The target was a winged helix DNA-binding domain-containing protein from Bacteroidota, with the sequence: MGLIDNINKLFDHRIRLGIMSILMVNEEVDFNRLKELLNVTDGNLASHTKTLEKAEYIKIEKSFIGKKPNTRYAATPLGKLSFKKHIEALENIIKNQN

The starting nanobody, numbered sequentially along its chain, was: EVQLVESGGGLVQPGGSLRLSCAASGFTSDYAMMGWFRQAPGQEREFVAWILYLTGFTYYSDSAKGRFTISRDNAKNTVYLQMNSLKPEDTGVYFCAKLSFYGSSLRHFMSWGQGTQVTVSS

Backbone model:
């Protein structure tokens, strides 16, 4: 079995890896905070979070504070489990590399 | 070209503490994962702990949880492993590892240090 066969391709991207790692240590994070932490554009962040939501790895809550949009993000139980499995797959790659 | 230099190993009695350091030259990626693995004589190398440099996300093996803490100092490009409540089964060579991502996610580059010996015995 190849070393990369167990890599979750949705997490095998630096932006989506970053999103999930933030949501693993924070119960809930809003759009602006994620954008700051990842130093990405609005469109880039929106695209990657939509990809993760479609996979049911995160939940997106859209609301308004006054008339301003407010989008908040949290990892789902499936997302947390899948991320842990991805980290374990990276462990195996490192352990077996010569 | 990343070089990893471990330090802080030594001989300690059961119940004691050690702090390992891993200094990285040429560290440039905010998305790098750095971590610690260990190898006892006659055994395979085993995972201890990871930290994702950008976010501070940490992940520990079952044997390390509650006793070991991985941390980072971005200014010094250094990762630490604080090991408390050490047991004889923690004895081994501790290796620092770095997993970096470049461009697309399909290019993973891994680096190892030379290792630092930790010996826990009475």
């Amino acid at each position: 079995m190849g070393l990369i066969d167990n890599i979750n391709k949705l997490f095998d991207h630096r932006i989506r890896l970053g999103i999930m790692s933030i949501l693993m240590v924070n119960e809930e994070v809003d759009f602006n905070r994620l954008k700051e932490l990842l130093n990405v554009t609005d469109g880039n962040l929106a695209s990657h979070t939509k990809t993760l939501e479609k996979a049911e790895y995160i939940k997106i809550e859209k609301s308004f504070i006054g008339k301003k949009p407010n989008t908040r993000y949290a990892a789902t139980p499936l997302g947390k489990l899948s991320f842990k499995k991805h980290i374990e797959a990276l462990e195996n790659i490192i352990k077996n590399q010569n | 070209e990343v070089q990893l230099v471990e330090s802080g190993g030594g001989l300690v009695q059961p119940g004691g503490s050690l702090r390992l350091s891993c200094a990285a030259s040429g560290f440039t990626s905010d998305y790098a994962m750095m971590g610690w693995f260990r190898q006892a004589p006659g055994q395979e190398r085993e995972f201890v702990a990871w930290i994702l440099y950008l976010t501070g996300f940490t992940y520990y093996s079952d044997s390390a949880k509650g006793r070991f803490t991985i941390s980072r100092d971005n200014a010094k490009n250094t990762v630490y492993l604080q090991m408390n409540s050490l047991k004889p089964e923690d004895t081994g060579v501790y290796f620092c590892a770095k997993l970096s991502f470049y461009g697309s996610s399909l290019r993973h580059f891994m680096s190892w240090g030379q290792g630092t010996q930790v010996t826990v015995s009475s």

All structures and effects described here were computed, and none was measured by experiment.

The first design carried p.Tyr53Ser, at a CDR2 position with no steady target contact. The substitution was predicted to reduce affinity relative to the starting nanobody, which remained the baseline. No reliable bound arrangement emerged, and direct contacts did not explain the loss.

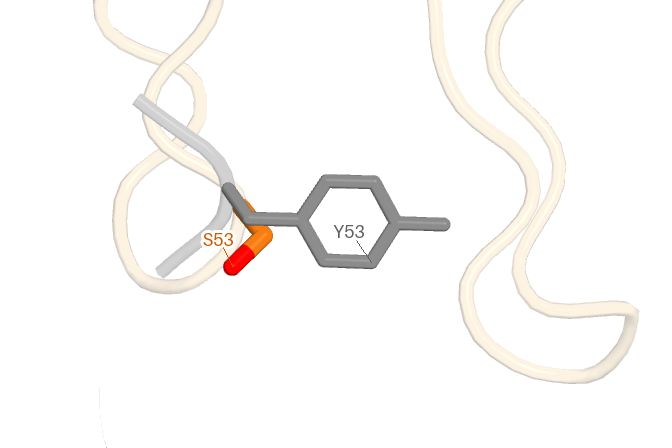
Close-up of p.Tyr53Ser, with the old side chain gray and the new one orange; target residues, otherwise blue, are too distant to appear. Here and below, any dashes link polar atoms that lie close in one sampled model; some don't hold up in repeat predictions, and the text doesn't count them.

In p.Thr55Val + p.Phe57Val, two CDR2 residues became valine. Thr55 had hydrogen-bonded to target Ser21 and touched Ile22, while Phe57 had lain against target Ser21, Met24, Val25, Phe83 and Ile87. Affinity was estimated to be far lower than that of the baseline. The complex could not be modelled confidently, plausibly because both a hydroxyl and a broad hydrophobic ring were gone.

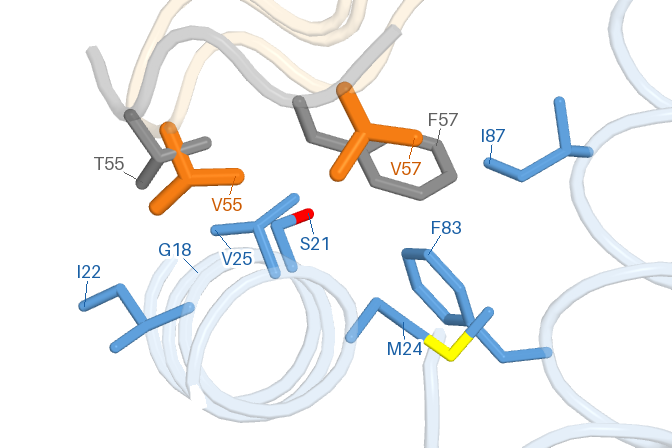
The p.Thr55Val + p.Phe57Val changes beside target Ser21, Ile22, Met24, Val25, Phe83 and Ile87.

The CDR3 design p.Phe101Tyr + p.His108Tyr altered a phenylalanine touching target Leu17 and a histidine hydrogen-bonded to target Asp12. Prediction placed it far below the baseline, with no dependable binding geometry. An added hydroxyl near the target's leucine may have been costly to bury, but the two effects could not be separated.

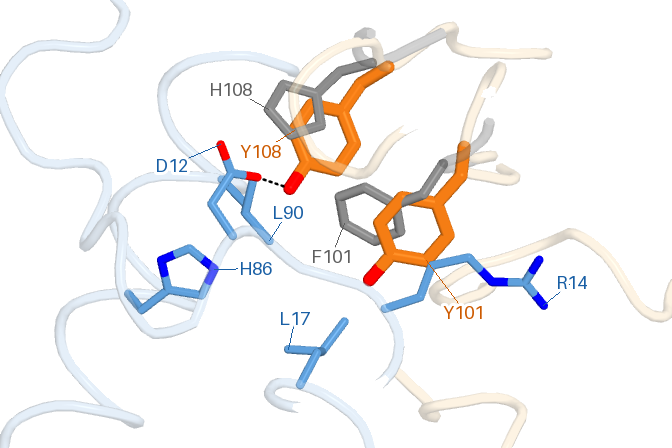
The p.Phe101Tyr + p.His108Tyr changes with target Asp12, Arg14, Leu17, His86 and Leu90.

The change p.Met110Ala shortened a CDR3 side chain that rested on target Ile94. The swap was expected to make the nanobody a stronger binder, and this design became the baseline. Ala110 kept the Ile94 contact and also met target Gln97, to which its backbone hydrogen-bonded, while binder His108 gained contact with target Ile93. Removing the long, flexible methionine probably let the loop settle closer to the target's C-terminal helix.

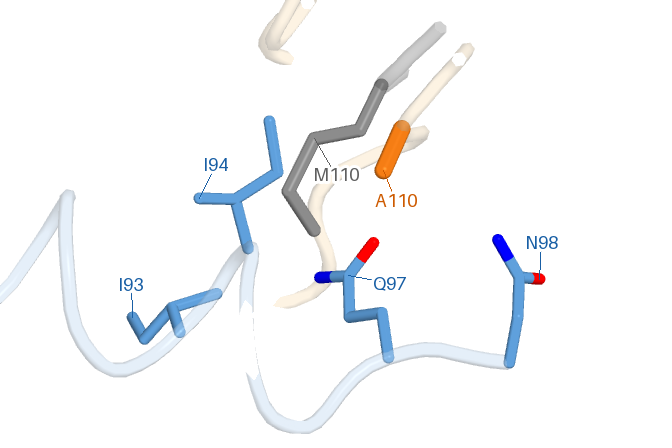
The p.Met110Ala change with target Ile93, Ile94, Gln97 and Asn98.

Next, p.Phe57Ile + p.Leu99Ile replaced the ring contacting target Ser21, Met24, Phe83 and Ile87, along with a CDR3 leucine contacting target Leu90 and Ile94. Predicted affinity was greatly reduced, and the binder's placement became uncertain. Isoleucine is hydrophobic but branches near the backbone, so its shape may have fitted one or both sites poorly.

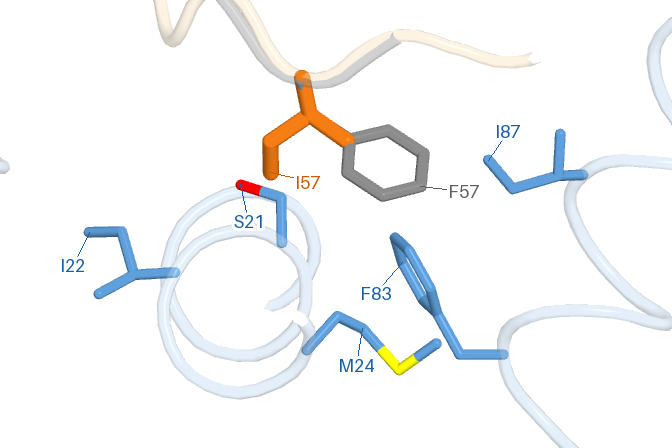
The p.Phe57Ile change, overlaid on the earlier pose, with target Ser21, Met24, Phe83 and Ile87.

The design p.Leu54Val + p.Leu99Asp changed a CDR2 leucine that grazed target Leu38 and the CDR3 leucine lying on target Leu90 and Ile94. With both in place, computed binding fell sharply. No convincing complex was obtained. A charge facing two hydrophobic residues seemed the likelier cause, although it was not tested alone.

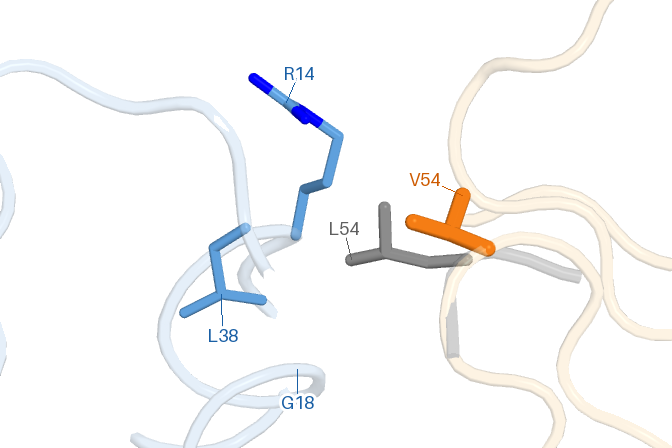
The p.Leu54Val change, overlaid on the earlier pose, with target Arg14, Gly18 and Leu38.

Two prolines entered CDR2 in p.Leu52Pro + p.Gly56Pro. Leu52 had touched target Leu17, whereas Gly56 had no consistent partner. The substitutions greatly reduced predicted affinity and left the bound position unresolved. Proline restricts the backbone and lacks an amide hydrogen, so either change could have distorted the loop.

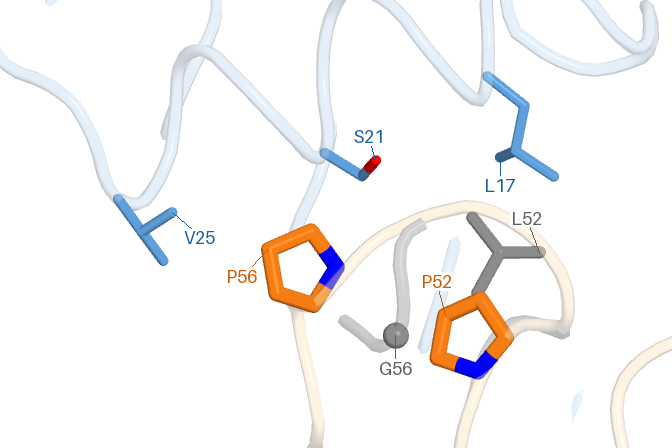
The p.Leu52Pro + p.Gly56Pro changes, overlaid on the earlier pose, with target Leu17, Ser21 and Val25.

In p.Leu52Pro + p.Ala110Asn, the leucine beside target Leu17 was replaced together with the alanine against target Ile94 and Gln97. This variant's affinity was estimated to be far below the baseline's. Its contacts could not be assigned reliably. Proline may again have strained CDR2, and the larger, polar asparagine may have crowded the target helix.

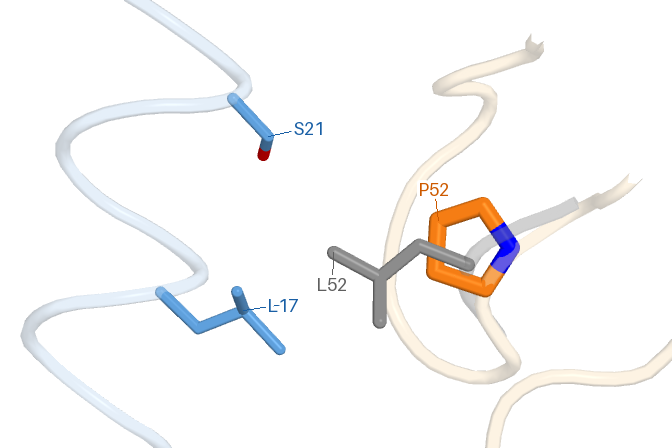
The p.Leu52Pro change, overlaid on the earlier pose, with target Leu17 and Ser21.

The change p.Leu106Gly removed a CDR3 side chain that contacted target Ile7. The calculation placed it about level with the baseline, which was retained. Gly106 only brushed target Ile4 and Asp12. Binder Phe101 gained contact with target Asp12 while binder Phe57 lost target Ile87, suggesting a rearrangement whose gains and losses roughly cancelled.

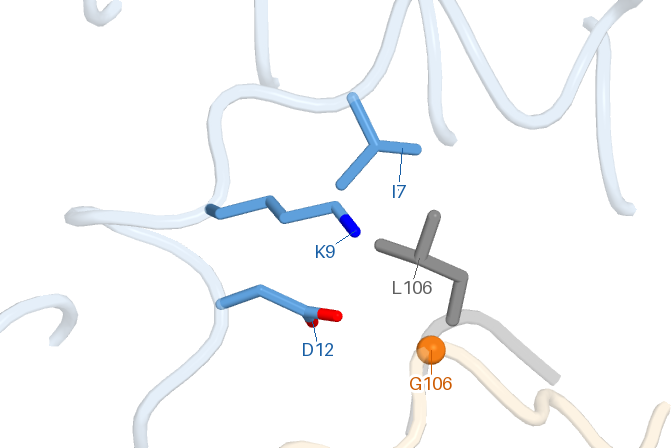
The p.Leu106Gly change with target Ile7, Lys9 and Asp12.

On its own, p.Thr55Val exchanged a hydroxyl for a methyl group in the residue that hydrogen-bonded to target Ser21 and touched Ile22. It was expected to leave a weaker binder. Valine kept the Ile22 contact but not the hydrogen bond, and packing was also lost between binder Tyr59 and target Glu88 and between binder His108 and target Ile93. Because threonine and valine are similar in shape, the missing hydroxyl was the probable cause.

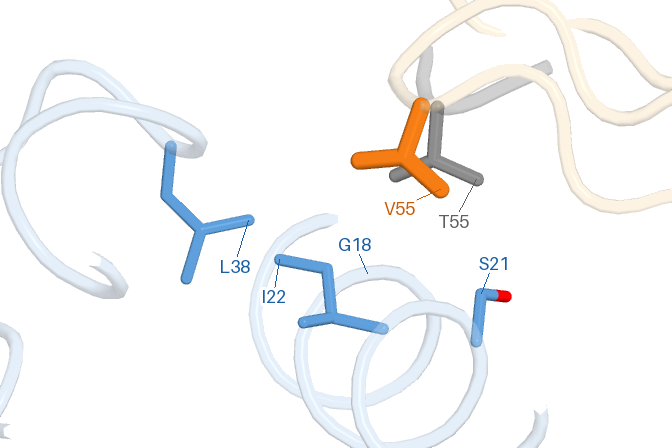
The p.Thr55Val change with target Gly18, Ser21, Ile22 and Leu38.

In CDR1, p.Asp30Gln neutralized a residue that had no persistent target contact in this baseline. Predicted affinity was essentially unchanged, and the change was not adopted. Glutamine found no steady partner either, consistent with a position that contributed little in this design.

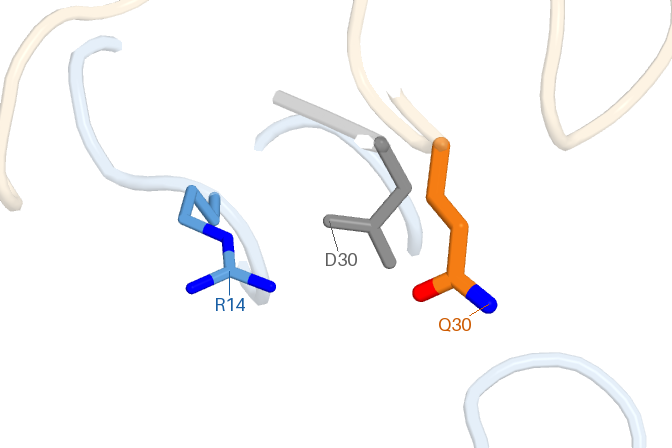
The p.Asp30Gln change with target Arg14.

The single change p.Phe57Asn substituted an amide for the ring that met target Ser21, Met24, Phe83 and Ile87. With asparagine in place, modelled binding fell steeply, and no trustworthy complex emerged. A small polar side chain was presumably unable to cover this largely hydrophobic patch between two helices.

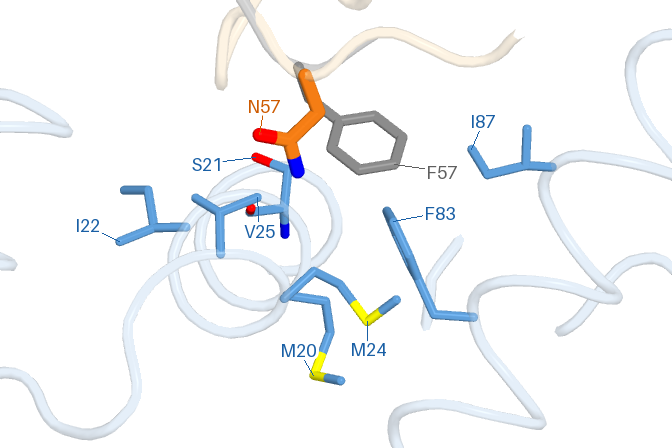
The p.Phe57Asn change, overlaid on the earlier pose, with target Ser21, Met24, Val25, Phe83 and Ile87.

The design p.Tyr53Ser + p.His108Tyr combined changes in CDR2 and CDR3. Tyr53 had no steady target contact, while His108 hydrogen-bonded to target Asp12, touched Ile93 and made a backbone hydrogen bond with Gln97. The pair was predicted to enhance affinity and joined p.Met110Ala in the new baseline. Ser53 made no regular contact. Tyr108 lacked the Gln97 bond but kept the one to Asp12 and lay against target Ile7, Leu90 and Ile93, and binder Leu54 gained contact with target Arg14.

Tyrosine plausibly suited a site offering both hydrophobic surface and a carboxylate, but neither change could be credited alone. Predicted binding had suffered with p.Tyr53Ser by itself and with p.Phe101Tyr + p.His108Tyr, both before Ala110 was present, so their effects appeared to depend on the surrounding sequence.

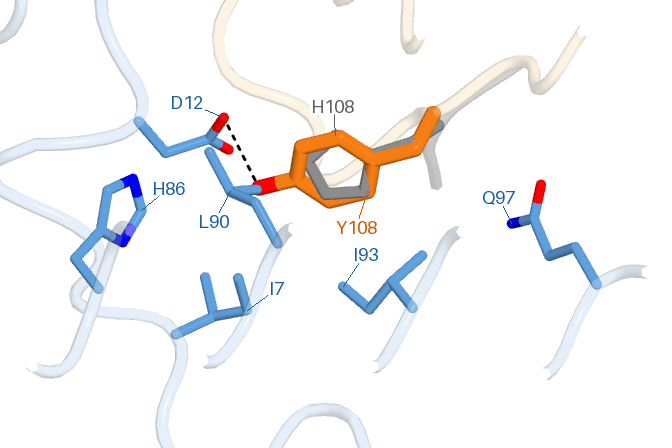
The p.His108Tyr change with target Ile7, Asp12, His86, Leu90, Ile93 and Gln97.

Two hydroxyls were removed in p.Tyr31Phe + p.Thr55Ala. Tyr31, in CDR1, had contacted target His13, Arg14 and Leu17 and hydrogen-bonded to the backbone of the first two. Thr55 had touched target Gly18 and Ile22 and bonded to Ser21. Prediction put the design far below the baseline. Phe31 retained only target Arg14, Ala55 rested on target Ser21 and Ile22, and binder Leu54 lost its Arg14 contact. The missing hydrogen bonds probably explained the decline, though each site's share was unknown.

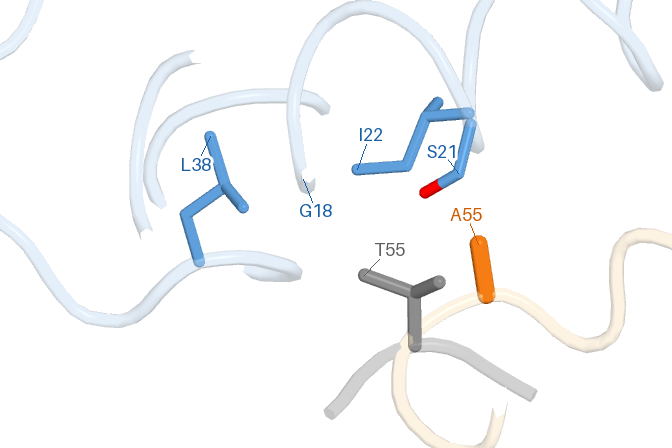
The p.Thr55Ala change with target Gly18, Ser21, Ile22 and Leu38.

In p.Phe57Leu + p.Leu106Asn, the outgoing phenylalanine had covered target Ser21, Met24, Val25, Phe83 and Ile87, and the outgoing leucine had touched target Ile7 and Asp12, with a backbone hydrogen bond to the latter. The swaps were expected to yield a much weaker binder. No clear binding mode was found. Since position 106 had tolerated glycine in an earlier baseline, loss of the ring was the more likely cause.

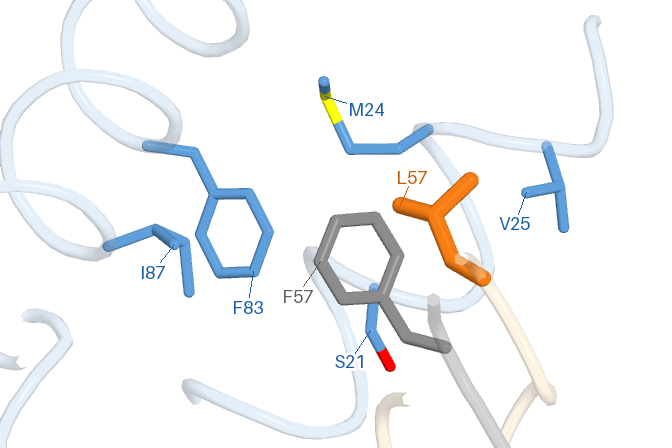
The p.Phe57Leu change with target Ser21, Met24, Val25, Phe83 and Ile87.

The change p.Phe57Ile was then made alone, replacing the ring over that same target patch. Computed affinity was greatly reduced, and the binder could not be placed with confidence. Hydrophobicity alone therefore seemed insufficient, and the reach and flat face of phenylalanine probably mattered too.

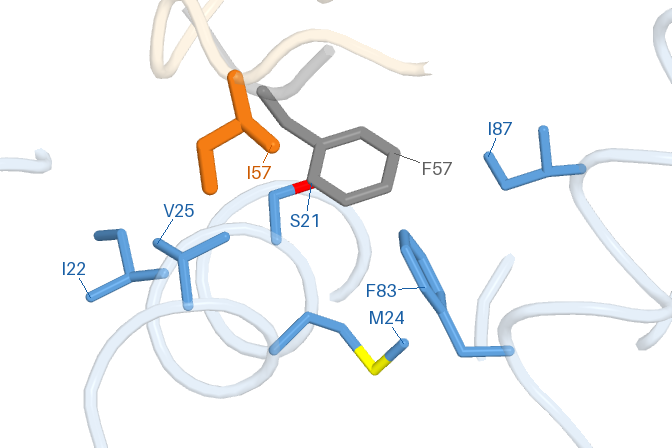
The p.Phe57Ile change with target Ser21, Ile22, Met24, Val25, Phe83 and Ile87.

With p.Thr55Gln, a longer polar side chain replaced the threonine that sat against target Gly18 and Ile22 and bonded to Ser21. Predicted binding fell sharply. Gln55 kept only the Ile22 contact, and although binder Met33 reached target Leu90, binder Leu54 lost target Arg14. Glutamine was probably too long to reproduce the hydrogen bond in this confined site.

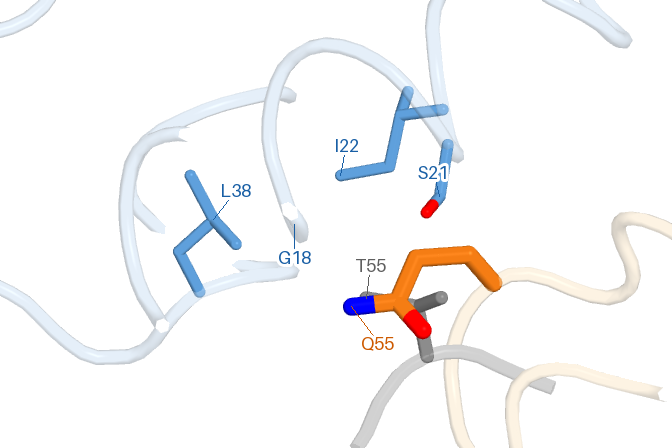
The p.Thr55Gln change with target Gly18, Ser21, Ile22 and Leu38.

The change p.Thr55Val recurred on the updated baseline, again replacing the hydrogen-bond partner of target Ser21. The substitution was predicted to reduce affinity. Val55 touched target Ser21 and Ile22 without a hydrogen bond, and the contacts of CDR3 shifted. Binder Phe101 traded target Leu90 for Arg14, binder Leu106 traded target Asp12 for Leu90, binder Ser104 formed a backbone-to-backbone hydrogen bond with target Arg14, and binder Tyr108 lost target Ile93. The gains apparently did not make up for the hydroxyl and the other lost contacts.

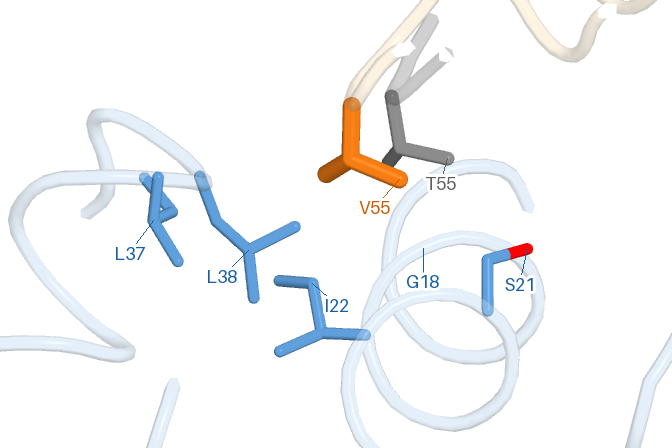
The p.Thr55Val change with target Gly18, Ser21, Ile22, Leu37 and Leu38.

The best design overall carried p.Tyr53Ser + p.His108Tyr + p.Ala110 in place of Met110, and was predicted to bind far better than the starting nanobody, with a confidently modelled interface. Its sequence was: EVQLVESGGGLVQPGGSLRLSCAASGFTSDYAMMGWFRQAPGQEREFVAWILSLTGFTYYSDSAKGRFTISRDNAKNTVYLQMNSLKPEDTGVYFCAKLSFYGSSLRYFASWGQGTQVTVSS

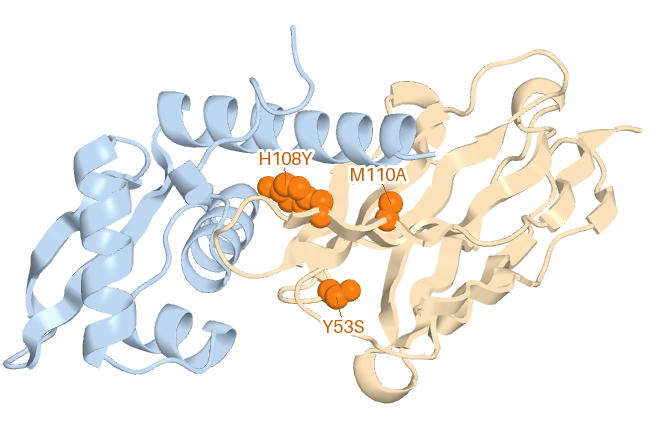
The whole final complex, with the target pale blue, the binder pale orange and the side chains that differ from the start as orange spheres.

Taken together, the predictions favored a binder that covered the target's hydrophobic helical surface and supplied a few precisely placed hydrogen bonds. The clearest preferences lay in CDR2: phenylalanine at position 57, spanning target Met24, Val25, Phe83 and Ile87, and a compact, hydroxyl-bearing threonine at position 55, bonded to target Ser21. In CDR3 they favored a small alanine at position 110, against target Ile94 and Gln97, and, in combination with Ser53, a tyrosine at position 108 linking target Asp12 with Ile7, Leu90 and Ile93.

Binder Tyr31 against the target backbone, Leu52 and Phe101 on target Leu17, and Leu99 on target Leu90 and Ile94 also appeared worth keeping, though they were changed only in pairs. The framework residues Phe37, Phe47 and Trp112, with Met33, Trp50 and Tyr59, lined the target's C-terminal helix but were never varied. The predictions disfavored aliphatic or small polar residues at binder position 57 and a longer or hydroxyl-free side chain at position 55. Less certainly, they also argued against prolines in CDR2 and a negative charge at position 99.